The target is Immunity protein 50 of a polymorphic toxin system from Bacillales, or possibly one domain of it, and the binder is a helical miniprotein of 84 residues.

Target sequence: MKSYKFETTNEYFDYLDFHDCFVEKIQVENERIIIDFEYIYISEQHPLNPYKVAKSTGQCRMTFNEVAFSKAFLYVDLNPVLISDLEEEEEDEKESEFEEKQVLLTDLEEMEFLTFKEKRVENDCFIFEMFGLDWRTTQGFCGLRIHAKNFTLQWNELTDDAWYVGWDNQE

Starting design: RLSREEREQVHPFLRALVDIMDRFSGSSGGRHLSDDGLAALARLYQRYRQASDSLSDRVRRVIRRAFRFVAVQFGVDDRFFRRR

The binder starts with its first and third helices against the target. From helix 1, Leu14, Val18 and Met21 cover a nonpolar patch of strand residues, the target's Leu114, Phe131, Leu133 and Phe141. From helix 3, Ala66 and Phe69 reach the same patch. Around it, the binder's Arg7 and Val10 lean on the target's Trp135, while its Arg15 and Asp22 form salt bridges with the target's Asp20 and Lys117.

Each step makes one mutation in the running best. All structures, and all verdicts on whether binding rises, falls or holds, are computed rather than measured.

Q: How would you rate Arg15→Lys, in helix 1, as a change to binding?

A: Neutral, the prediction says. Arginine rests against the target's Asp20 and Trp163 and forms a salt bridge with Asp20. Lysine keeps that bridge and touches His19 instead of Trp163. Either positive side chain seems to serve, and the starting design remains the running best.

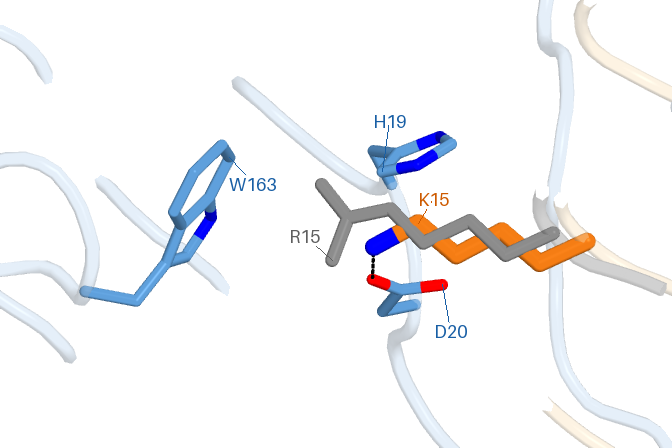
Arg15→Lys near the target's His19, Asp20 and Trp163, with the old side chain gray, the new one orange and target residues blue. Throughout, dashed lines are the polar contacts of just the one model drawn; the text counts only contacts that most of the models share.

Q: Which binds more strongly, the running best or a variant with Asp78→Ile in helix 4?

A: The variant, by a large predicted margin. Aspartate has no lasting contact, whereas isoleucine lies against the target's Asp92. Elsewhere, the binder's Tyr48 gains a hydrogen bond to the target's Glu88, and its Arg79 reaches Glu93. Removing a negative charge may let helix 4 approach this acidic stretch. The mutation is carried forward.

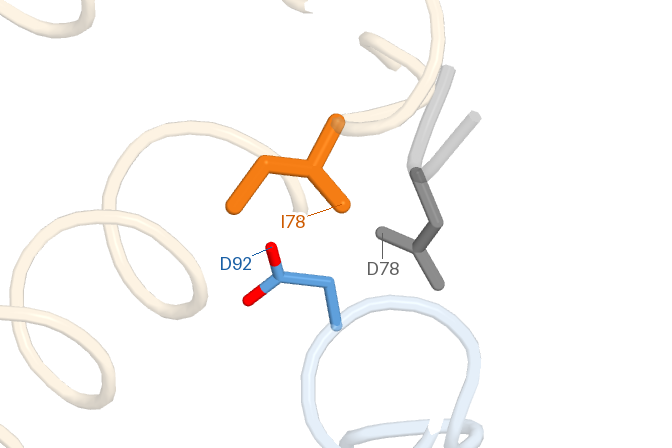
Asp78→Ile beside the target's Asp92.

Q: Would Ala66→Thr, in helix 3, hurt how this binder sticks?

A: Yes, it is predicted to hurt badly. Alanine sits against the target's Phe141, but with threonine the complex cannot be modelled reliably, so there are no new contacts to read. A branched, polar side chain may fit poorly here. Alanine stays.

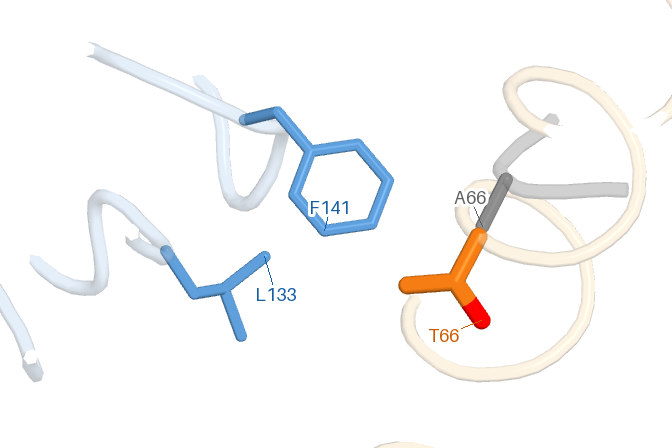
Ala66→Thr with the target's Leu133 and Phe141.

Q: Does Arg7→Val, in helix 1, help, hurt or make no difference?

A: It is expected to hurt. Both residues touch the target's Trp135, but arginine's long, flat-tipped side chain can cover more of an aromatic ring, which may explain the drop. The binder's His11 also loses its hydrogen bond to the target's Asp20, though that happens harmlessly with Arg15→Lys. Arginine is retained.

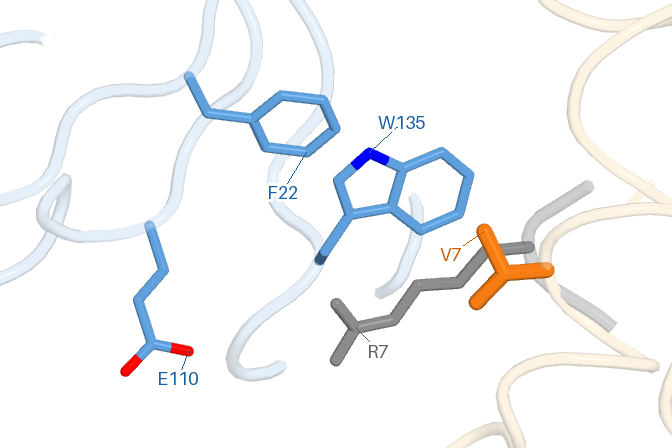
Arg7→Val with the target's Phe22, Glu110 and Trp135.

Q: How does Ile78→Tyr rate as a modification in helix 4?

A: Most likely neutral in the model. Tyrosine keeps isoleucine's contact with the target's Asp92 and adds a hydrogen bond to it, for no clear gain. Two quite different uncharged residues do equally well, which suggests the earlier benefit comes largely from losing aspartate. The running best keeps isoleucine.

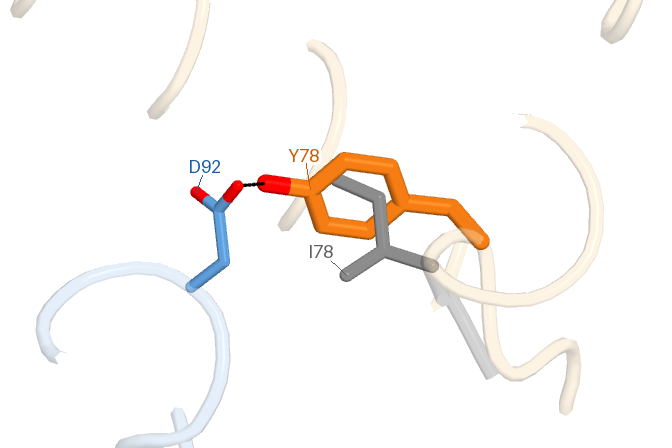
Ile78→Tyr beside the target's Asp92.

Q: Rank Arg68→Ile, in helix 3, against the running best: which holds the target more tightly?

A: The running best is predicted to bind more strongly. Its arginine forms a salt bridge with the target's Asp77 and a hydrogen bond with Ser96. Isoleucine can make neither and only grazes the target's Val81, Ile83, Ser96 and Phe98. The binder's Arg49 gains a salt bridge with the target's Glu87, but its Arg64 loses one with Glu88. Position 68 seems to need reach and charge, and arginine stays.

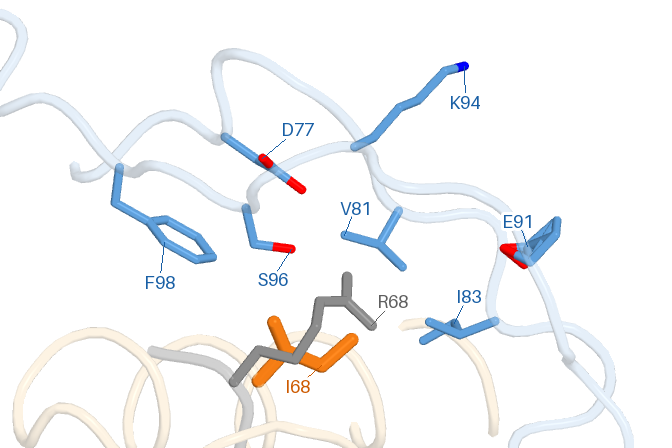
Arg68→Ile among target residues including Asp77, Val81, Ile83, Ser96 and Phe98.

Q: Would Leu14→Asn, in helix 1, weaken the binder's hold?

A: Yes, that is the prediction. Asparagine touches the target's Leu133 and Phe141 just as leucine does, but these nonpolar side chains offer its amide no hydrogen-bond partner. Burying it probably costs energy. Farther away, a salt bridge between the binder's Arg82 and the target's Asp92 also disappears. The mutation is dropped.

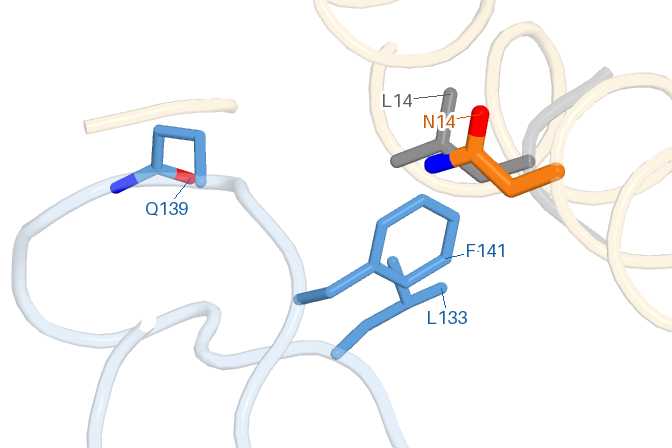
Leu14→Asn with the target's Leu133, Gln139 and Phe141.

Q: Is Leu14→Met, at the same position, helpful, harmful or neutral?

A: Helpful, as computed. The partners are still the target's Leu133 and Phe141, so contacts alone do not explain the gain. Methionine is nonpolar like leucine but longer and more flexible, and it may fit their surface more closely. This variant becomes the running best.

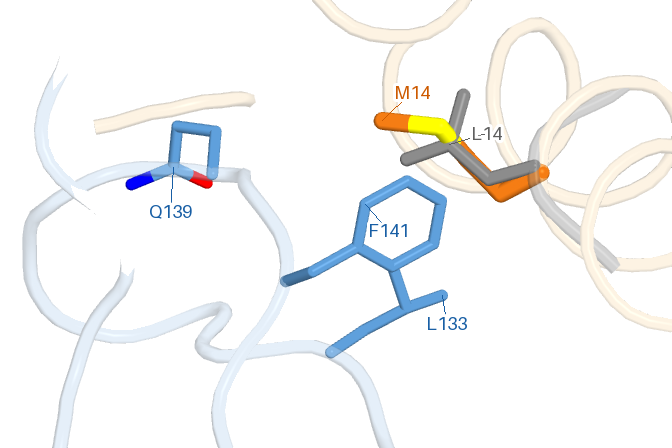
Leu14→Met with the target's Leu133, Gln139 and Phe141.

Q: How would you rate Leu2→Phe, in the binder's opening loop?

A: Neutral for predicted binding. Both side chains lie against the target's Trp135 and Gln139. The binder's Arg4 and Arg7 gain salt bridges with the target's Glu38 and Glu112, while its Met14 and Val18 lose touch with Leu133 and Phe141, respectively. These shifts may cancel, and leucine remains.

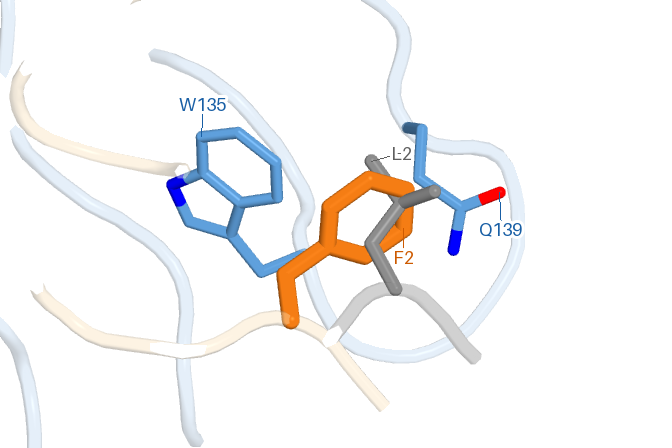
Leu2→Phe with the target's Trp135 and Gln139.

Q: Which binds more strongly, the running best or a variant with Arg64→Glu in helix 3?

A: The variant appears stronger in the model. Arginine forms salt bridges with the target's Glu88, Glu91 and Asp92. Glutamate gives these up and settles against the target's Leu82 and Ile83, hydrogen-bonding to the backbone of Ile83 and Ser84 and to the Ser84 side chain. The binder's Tyr45 and Arg61 also come to rest on Ile83 and Leu82, respectively. This close fit plausibly outweighs the salt bridges, which are often weak when exposed to water. Glutamate is carried forward.

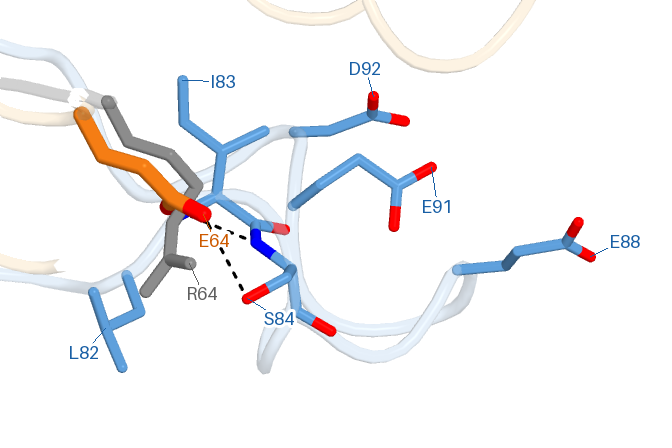
Arg64→Glu with the target's Leu82, Ile83, Ser84, Glu88, Glu91 and Asp92.

Q: Would Val72→Ala, in helix 3, hurt binding?

A: No, the model expects no real effect. Alanine still reaches the target's Ser96 and Phe98, so valine's extra bulk seems to add little. The running best is unchanged.

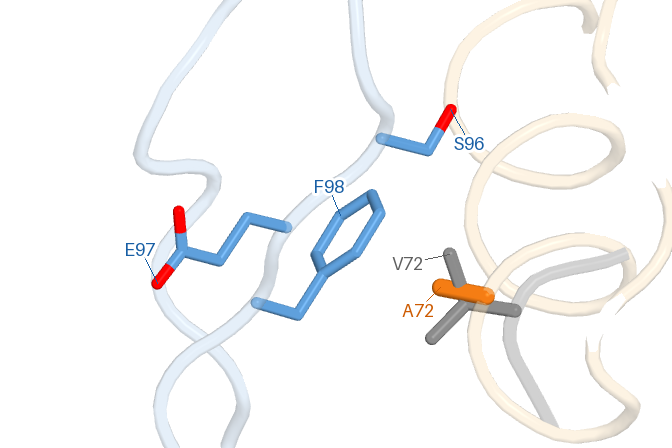
Val72→Ala with the target's Ser96, Glu97 and Phe98.

Q: Does Ser52→Arg, in helix 2, help, hurt or leave things alone?

A: It leaves predicted binding about the same. Serine makes no consistent contact, and even the much longer arginine only brushes the target's Ser84. The position is probably too peripheral to matter, and serine stays.

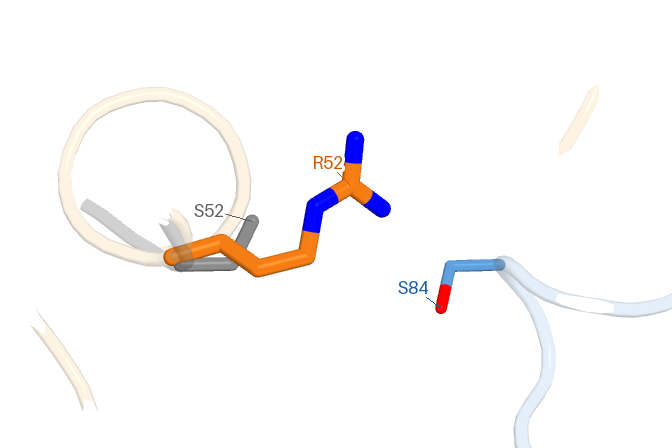
Ser52→Arg near the target's Ser84.

Q: How does His11→Ala rate as a modification in helix 1?

A: The computed effect is neutral. Histidine hydrogen-bonds to the target's Asp20 and Glu112, whereas alanine simply touches Trp135. The binder's Arg15 picks up a salt bridge with Glu112, which may compensate. Histidine looks dispensable, but with nothing gained it remains in the running best.

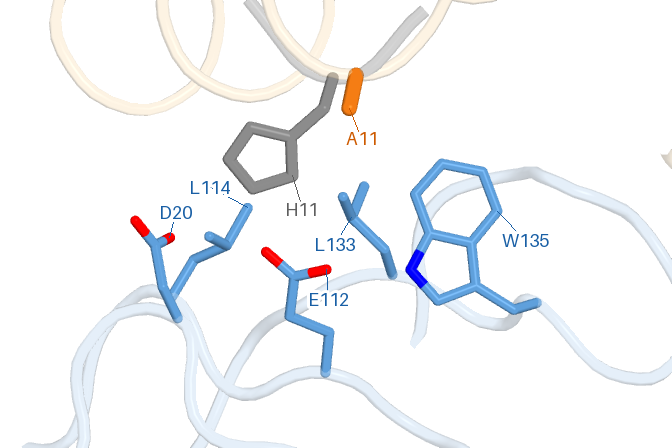
His11→Ala among target residues including Asp20, Glu112 and Trp135.

Q: With Met14 and Glu64 now in place, how does Ala66→Thr rank against the running best?

A: The running best is predicted to bind far more strongly. This time threonine can be placed, and it touches the target's Phe141 as alanine does, so the contacts leave the drop unexplained. Crowding, a buried hydroxyl or threonine's weaker taste for helices could each contribute. Alanine is kept.

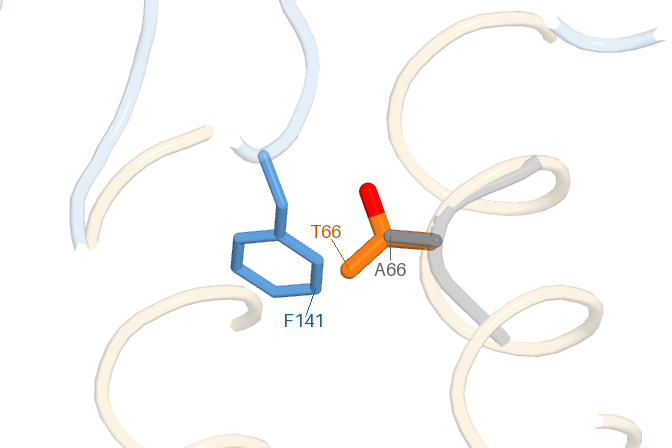
Ala66→Thr beside the target's Phe141.

Q: Would Phe81→Tyr, in helix 4, hurt how the binder sticks?

A: No, predicted binding hardly moves. Either ring rests on the target's Ile83, and the added hydroxyl finds no hydrogen bond on the target. The binder's Ile78 loses its own contact with Ile83. Phenylalanine stays.

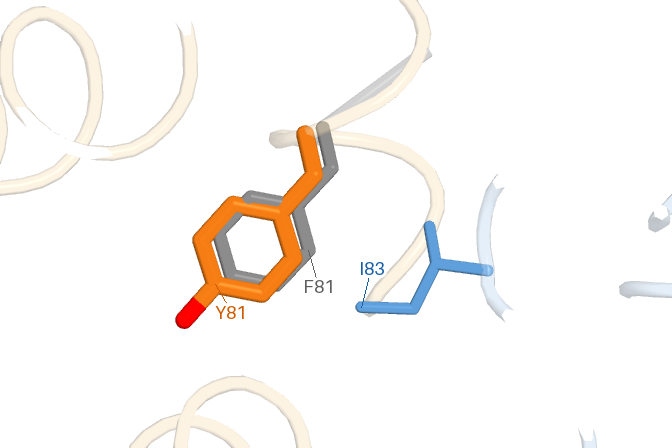
Phe81→Tyr beside the target's Ile83.

The best design overall carries Asp78→Ile, Leu14→Met and Arg64→Glu. It is predicted to bind far better than the start, with a confidently modelled interface.

Final design: RLSREEREQVHPFMRALVDIMDRFSGSSGGRHLSDDGLAALARLYQRYRQASDSLSDRVRRVIERAFRFVAVQFGVDIRFFRRR

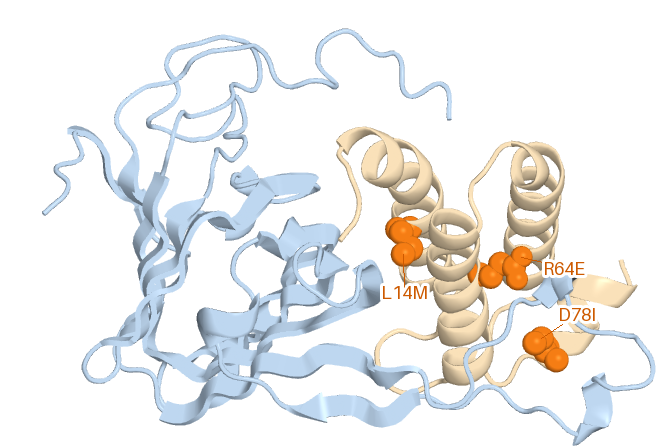
The whole final complex, with the target pale blue, the binder pale orange and the side chains that differ from the start as orange spheres.

For this target, the predictions favor nonpolar side chains over its Leu133 and Phe141. At binder position 14, methionine beats leucine and asparagine falls behind, while at 66 the small alanine far outperforms threonine. The binder's Val18 and Phe69 complete this core, though neither is varied here.

Around the core, the predictions favor arginine at binder position 7, against the target's Trp135, and at 68, pairing with its Asp77. Shorter, branched nonpolar replacements are worth avoiding at both. Glutamate is preferred at 64, where it can bond to the backbone of the target's Ile83 and Ser84. Position 78 does best with an uncharged residue such as isoleucine or tyrosine, avoiding aspartate near the target's acidic stretch. Binder positions 2, 11, 15, 52, 72 and 81 tolerate the substitutions tried, with no predicted gain.